Client: My minibinder covers a largely hydrophobic strand, and the helices beside it, on UDP-N-acetylglucosamine kinase from Streptomyces sp. CB01201.

Target: MRAEGFPGGAGMADTDSVVLTDRVSRRVLTRRILPAATHGAVRQEQPVVLFVAGPPGSGKTVVADLLHAVLDRRGGAVRVCSDLYKVEHPAYAEALAEDVRTAGVLVRADARAWQAGVEEHVRECPFSKLLK

Starting binder: MKKPKIASINVGPINTLRSKKLYKEDYDNTIVFYIDENNILKILVSKDGKESSEYTIDLSGIPKDVYDNFKKELYDKLPKEVKELI

Predicted starting complex, target first:
């Protein structure tokens, strides 16, 4: 709880207060994000790294979903994509309810830190990886 | 400062992929898929860190409003080399 006694002050849902502490961020990464991201991925002799890029609205998500489904037939893949981790942020659901256009921005810093953590975790693992 | 390119793409996805170092010697095959706003798909395949192949696929004639059909049509248009790697 931040300091009390500020009449008219911002609550815990304020933009400044949604960035997680290192301890909480690491706990979300290790207990929720890493298990989900590596679920179904199997060590492979010839893994592949796929990267899907393009401007907004180009259909990257459809291509990535296809590729992930194909990779699931031969040992799965780790999805390395900060947008997928945003749902694990404790402020995300409320942010979406308030303004769907800005919710992603609000939690972006933590989601990017989580993507870096996923990258570090799998960097030398023989899993196929799919980046978007 | 140098910006790497795929032959017809002036973006940094190759440099981003390299800087992340998400590989080991035993899985150095990479494939970059770049889709532009005209639904032209450019594919760069890199194998063993030495060989590369480029492909251009026109997806503009495929209706996107039928999601499962778009996925099937996209898969059918992928180069053989890509299908063998994934």
């Amino acid at each position: 709880m931040r300091a009390e006694g500020f009449p008219g002050g911002a609550g815990m849902a304020d933009t400044d207060s949604v960035v997680l502490t290192d301890r909480v961020s690491r706990r979300v990464l290790t207990r929720r994000i890493l298990p989900a991201a590596t679920h179904g991925a199997v060590r492979q002799e010839q893994p592949v790294v796929l990267f899907v890029a393009g401007p907004p609205g180009s259909g990257k998500t459809v291509v990535a979903d296809l590729l992930h489904a194909v990779l699931d037939r031969r040992g799965g893949a780790v999805r390395v994509c900060s947008d997928l981790y945003k749902v694990e942020h404790p402020a995300y659901a409320e942010a979406l309810a308030e303004d769907v256009r800005t919710a992603g921005v609000l939690v972006r810093a933590d989601a990017r830190a989580w993507q870096a953590g996923v990258e570090e975790h799998v960097r030398e693992c023989p899993f196929s990886k799919l980046l978007k | 400062m140098k910006k790497p390119k795929i032959a017809s793409i002036n973006v940094g996805p190759i440099n981003t992929l390299r800087s992340k170092k998400l590989y080991k010697e035993d899985y150095d095959n990479t494939i970059v898929f770049y889709i532009d706003e005209n639904n032209i798909l450019k594919i760069l395949v890199s194998k063993d860190g030495k060989e590369s192949s480029e492909y251009t696929i026109d997806l503009s004639g495929i209706p996107k409003d039928v999601y499962d059909n778009f996925k099937k049509e996209l898969y059918d248009k992928l180069p053989k080399e890509v299908k063998e790697l994934i």

How does it sit?

Consultant: Its second strand pairs with target V49, F51 and A53, while its second helix lies against target V62, L66 and V70. All structures and outcomes here are computed rather than measured. Swaps are in the binder, and the residues they contact are the target's.

Client: Take K5Y. Loop residue K5 has no lasting contact.

Consultant: Computed binding goes down sharply, and no reliable pose emerges. The contacts don't explain why.

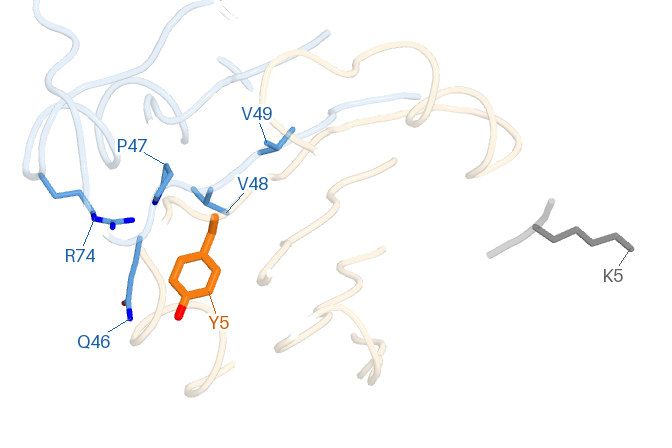
K5Y overlaid on the earlier pose near target Q46 to V49, with old side chains gray, new ones orange and target residues blue. In every panel, a dashed line is a polar contact in that particular model; a bond that most other predictions lack is treated as absent in the text.

Client: What about I35S? In the second strand, I35 lies against S58 and V63, with backbone bonds to A53 and S58.

Consultant: That is predicted to be very damaging, leaving the pose uncertain. Serine probably lacks the hydrophobic bulk to anchor the strand's end.

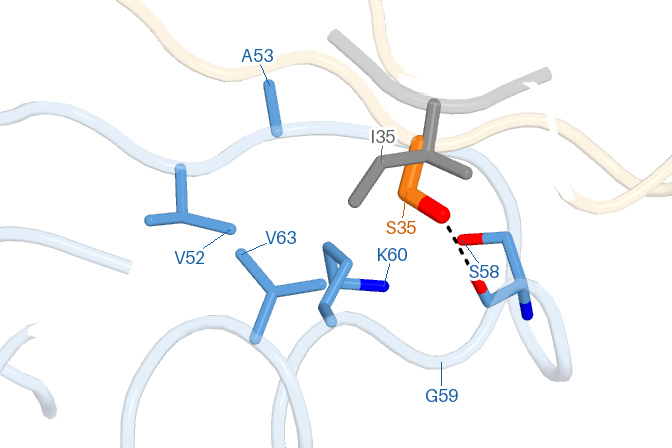
I35S beside target A53, S58 and V63.

Client: And L22M+T30W+I35F+I86Y? L22 touches E119 and L131, T30 grazes V49, I35 is that same strand residue, and terminal I86 meets L50 and V70.

Consultant: This variant is expected to be a much weaker binder, with no dependable placement. The added rings may crowd the interface, but no swap is isolated.

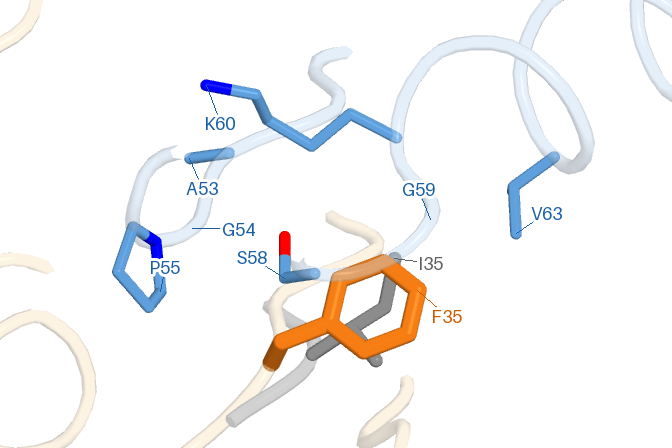
I35F near target S58, K60 and V63.

Client: Consider K24G+Y27V+D36N+L85V. Y27 rests on P47 and P126. K24 only brushes R123 and E124, D36 brushes P55 and S58, and L85 brushes V48 and R74.

Consultant: The modelled interaction gets weaker. V27 trades P126 for V49, and V85 engages V48 and R74, but binder K20 loses its salt bridge to E119. Glycine may loosen the first helix, which holds K20.

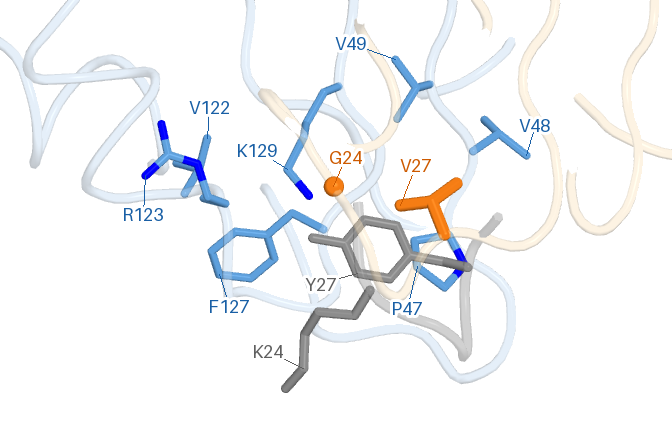
Y27V and K24G near target P47, V49 and R123.

Client: How does Y23I+F33L+Y34E+D36E fare? F33 nestles against L50, V52 and L67, and Y34 against A53, G54 and P55. Y23 skims R123, and D36 skims P55 and S58.

Consultant: It is predicted to be tolerated, with no clear gain, so the start remains the running best. L33 keeps L67 and the strand pairing, while the other three touch little or nothing. The pose shifts, and new backbone bonds from binder K5 to Q44 and binder A7 to V78 may compensate.

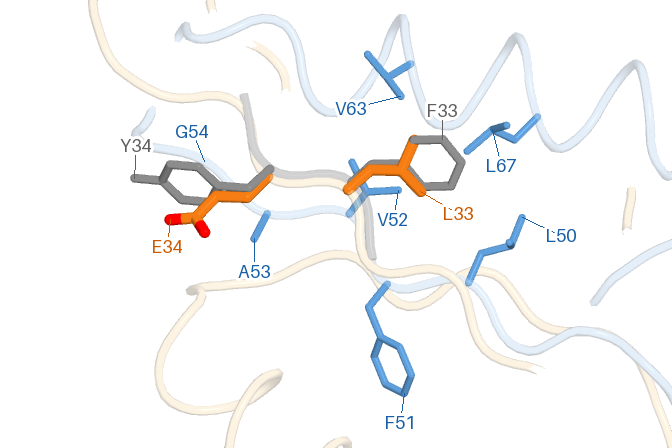
F33L and Y34E beside target L50, A53 and L67.

Client: Suppose P13Y+Y27L+I31L+Y34W. P13 touches F51, Y27 touches P47 and P126, and Y34 spans A53 to P55. I31 contacts V48 and L50 and pairs with V49 and F51.

Consultant: Expect that to hurt badly. The binder docks differently, with Y13 on P55, L27 on F51, and L31 and W34 disengaged. Losing the strand pairing at position 31 plausibly contributes.

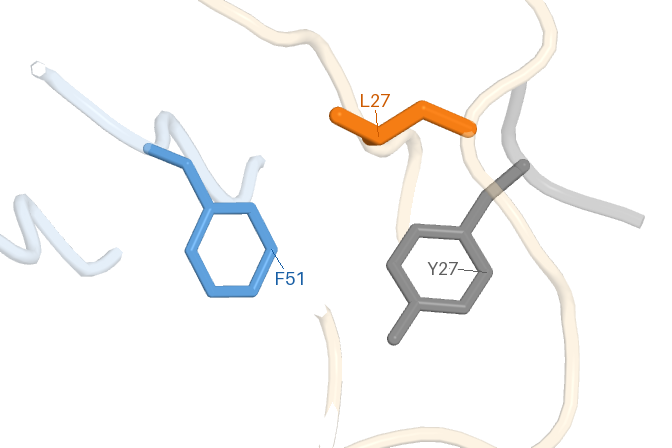
Y27L by target F51, with the old binder overlaid on the new pose.

Client: What of D26N+V32W+E37D+Y67F? D26 has no regular partner, V32 touches F51, and E37 grazes P55. Y67 leans on V62 and hydrogen-bonds to D65.

Consultant: Computed binding goes down steeply, without a trustworthy pose. Tryptophan may be too large beside F51, though the swaps can't be separated.

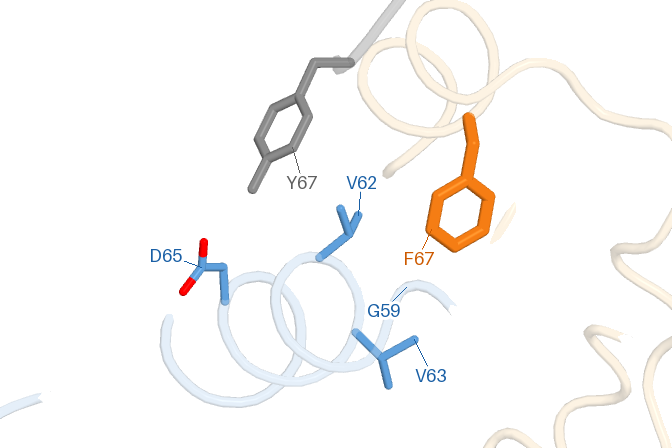
Y67F overlaid on the earlier pose near target V62 and D65.

Client: And Y67L alone, at that helix position facing V62 and D65?

Consultant: The modelled interaction gets much weaker. L67 hardly reaches V62, binder L74 loses V63, and binder Y75 loses L66. In this pose, leucine seems to seat the whole helix less well.

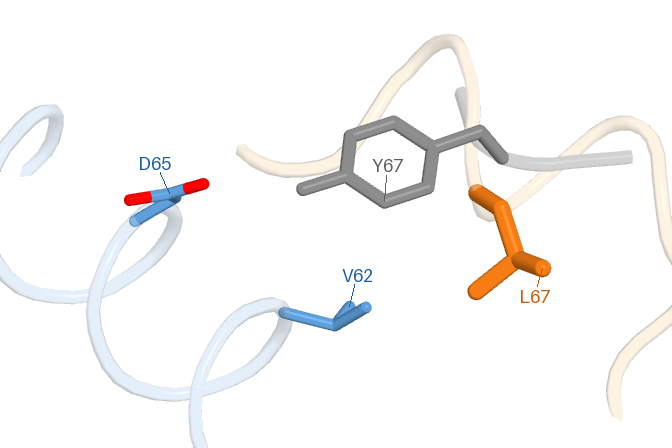
Y67L beside target V62 and D65.

Client: Take D36I. D36 only skims P55 and S58.

Consultant: It is predicted to be severely damaging, and no credible pose is found. The end of this strand may prefer a polar residue, but the contacts don't establish that.

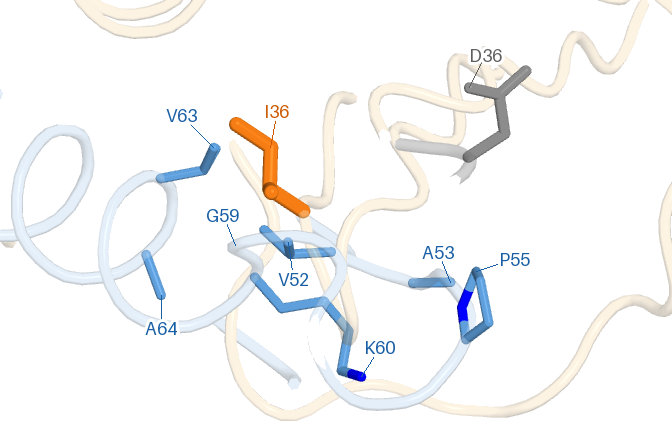
D36I overlaid on the earlier pose near target P55, G59 and K60.

Client: How about K24Q+Y27W+F33H+Y34L? K24 brushes R123 and E124, Y27 meets P47 and P126, F33 sits among L50, V52 and L67, and Y34 covers A53 to P55.

Consultant: We expect a far weaker binder. It adopts another pose, where none of the new residues holds a contact. Polar histidine probably suits the hydrophobic patch poorly, though the other swaps may share the blame.

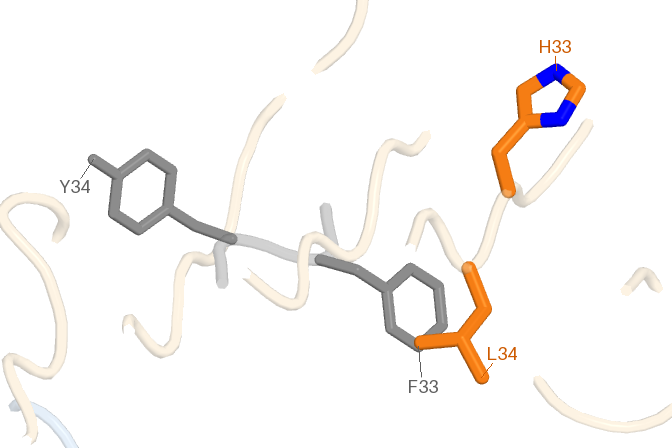
F33H and Y34L, with the old binder overlaid on the new pose and no target residue close enough to draw.

Client: What about I6Q? Loop residue I6 has no lasting contact.

Consultant: That is predicted to be advantageous and becomes the running best. Q6 hydrogen-bonds to H121 and the backbone of A41, and lies against A41, R43 and V78. The pose shifts: binder K5 pairs with Q44, while binder K20 loses its salt bridge to E119. Glutamine's amide, which can donate and accept hydrogen bonds, likely helps fasten the N-terminal segment.

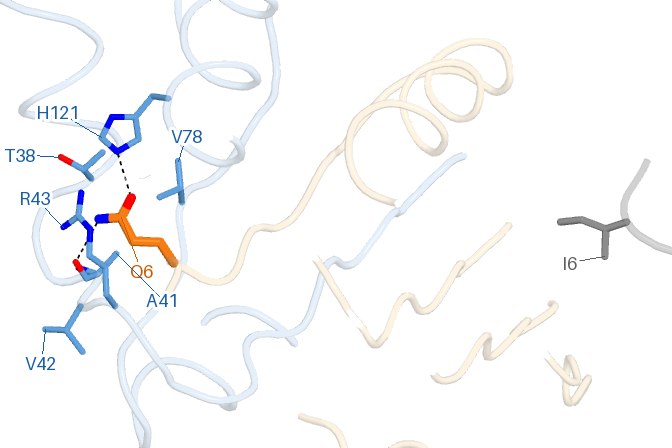
I6Q near target A41, R43 and H121, with the old binder overlaid on the new pose.

Client: On that background, N10H+F33R+E84K+I86T? N10, in the first strand, now pairs with L50 and V52 and touches F51 and V80. F33 contacts L50, V52 and L67, E84 grazes R74, and I86 meets L50, V70 and R74.

Consultant: It is expected to hurt greatly, and the pose becomes unreliable. Burying arginine's charge among hydrophobic residues is one plausible cause.

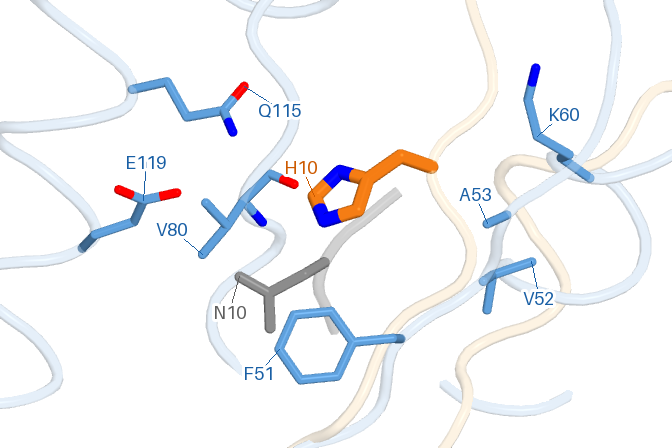
N10H overlaid on the earlier pose near target F51, V52 and V80.

Client: And S8K+L22F+Y27H+I86K? S8 pairs with V48 and L50 and touches V122. L22 contacts R123, Y27 contacts P47, V49 and V122, and I86 contacts L50, V70 and R74.

Consultant: Computed binding goes down. In a shifted pose, F22 spreads across V49, E119, R123, K129 and L131, but K8 and H27 disengage, and K86 keeps only a backbone bond to R74. Losing the first strand's pairing at position 8 may outweigh the gains.

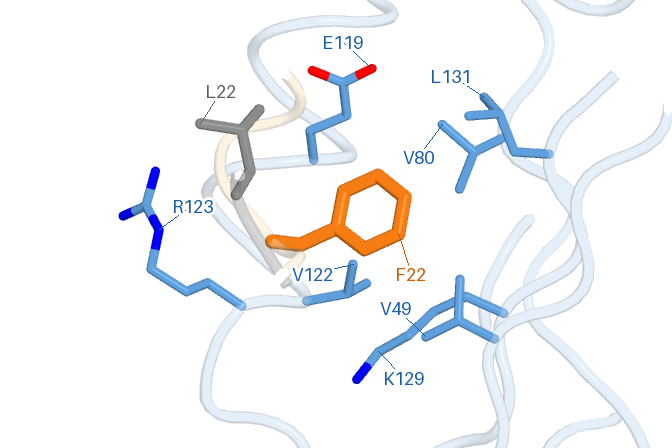
L22F among target V49, E119, R123 and L131.

Client: Consider P4K+S8I+L22D+Y67E. P4 touches R43, S8 meets V48, L50 and V122, L22 meets R123, and Y67 meets V62 and D65.

Consultant: The modelled interaction gets stronger, so all four join I6Q in the running best. K4 forms a salt bridge with E45, and D22 with R123. I8 keeps the strand pairing and adds V49. Matched charges and hydrophobic packing probably outweigh E67 sitting near like-charged D65, but no swap earns individual credit.

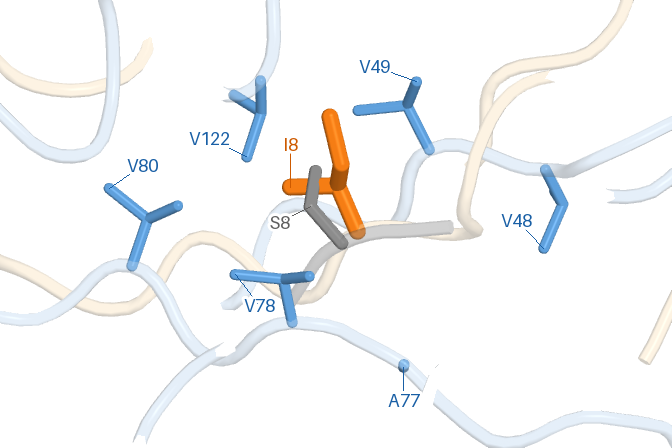
S8I beside target V48, V49 and V122.

Client: What does F70M do? F70, in the second helix, rests on V62.

Consultant: Computed binding stays about level, and the running best stands. M70 still touches V62, suggesting that this contact needs no ring.

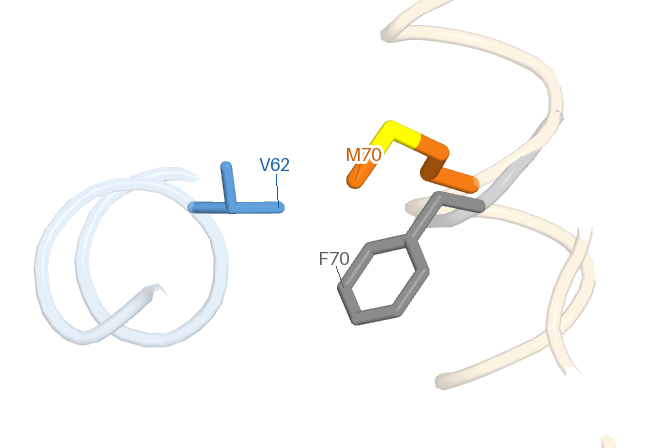
F70M against target V62.

Client: And L74F, where L74 lies against L66?

Consultant: It is predicted to be tolerated but isn't carried forward. F74 adds V63, while binder Y75 loses L66 and binder I35 loses K60, so the changes may cancel.

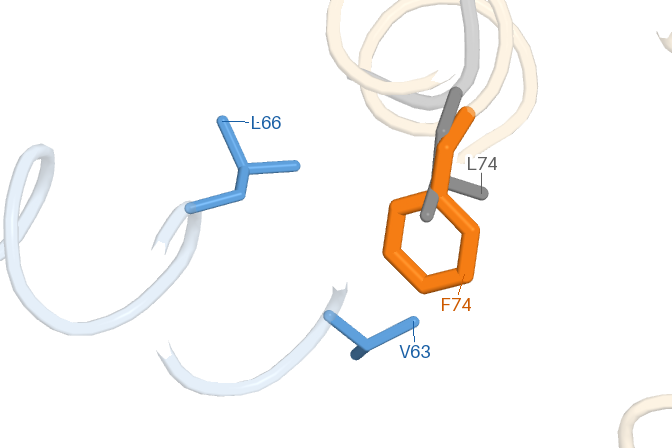
L74F beside target V63 and L66.

Client: Take I9V+V11I+L17Y+F33I. I9 sits among L50, L67, H68, L71, A77 and R79, and V11 among V52, K60, A64 and C81. L17 touches F51 and A53, and F33 touches L50, V52 and L67.

Consultant: This is expected to be a much weaker binder. The swapped strand residues keep their backbone pairing, but V9 loses L67, L71 and A77, I11 loses V52 and C81, I33 loses V52 and L67, and Y17 disengages. Shape appears to matter here as well as hydrophobicity.

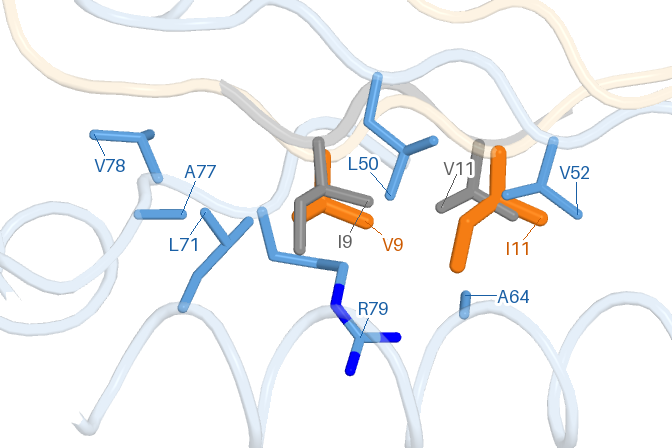
I9V and V11I near target L50, V52, A64 and L71.

Client: How about V11L+Y23T+D26K+I35N? V11 has those same neighbors and pairs with V80. Y23 covers V49, F51 and R123, D26 brushes R123, and I35 pairs with A53 and touches S58 and K60.

Consultant: The modelled interaction gets far weaker. The pose shifts, L11, T23 and K26 hold no contacts, and binder K4 leaves R43. N35 hydrogen-bonds to S58, which apparently can't offset the lost packing.

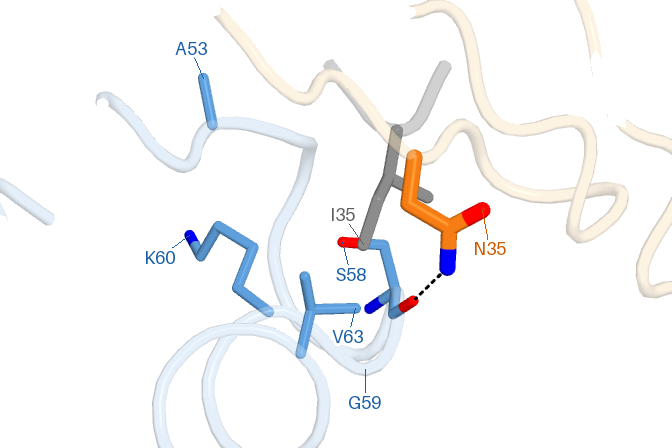
I35N beside target A53, S58 and K60.

Client: Which design comes out best, and what does this target want?

Consultant: The best carries P4K+I6Q+S8I+L22D+Y67E. It is expected to be a far stronger binder than the start, with a confidently modelled interface.

Final binder: MKKKKQAIINVGPINTLRSKKDYKEDYDNTIVFYIDENNILKILVSKDGKESSEYTIDLSGIPKDVEDNFKKELYDKLPKEVKELI

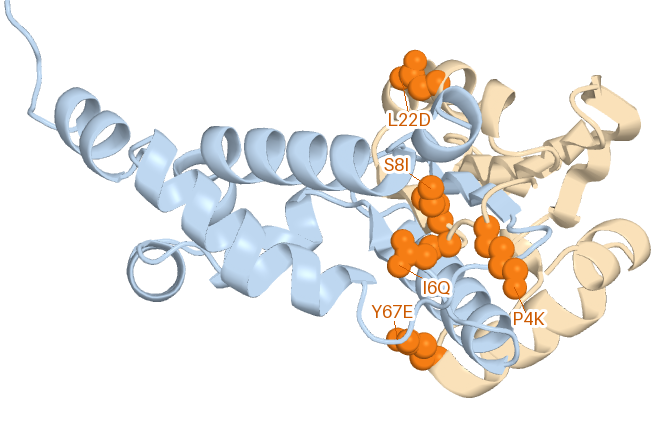
The final complex, with the target pale blue, the binder pale orange and changed side chains as orange spheres.

Consultant: The predictions favor binder strands running along both sides of the target's V48 to A53 strand, with the first also pairing with target V78 and V80. They favor well-fitted hydrophobic side chains at binder I8, I9, V11, I31, F33 and I35, and hydrophobic helix positions 70 and 74 against target V62 and L66, where there is some latitude.

At the edges, glutamine at binder position 6 is the only gain traced to a single swap. Binder K4 facing target E45 and binder D22 facing target R123 are supported only as part of a group.

The predictions argue against serine at binder position 35, isoleucine at 36, tyrosine at 5 and leucine at 67, each tried on the starting design. More tentatively, they disfavor polar or charged residues at 33 and reshaping the closely packed side chains at 9 and 11.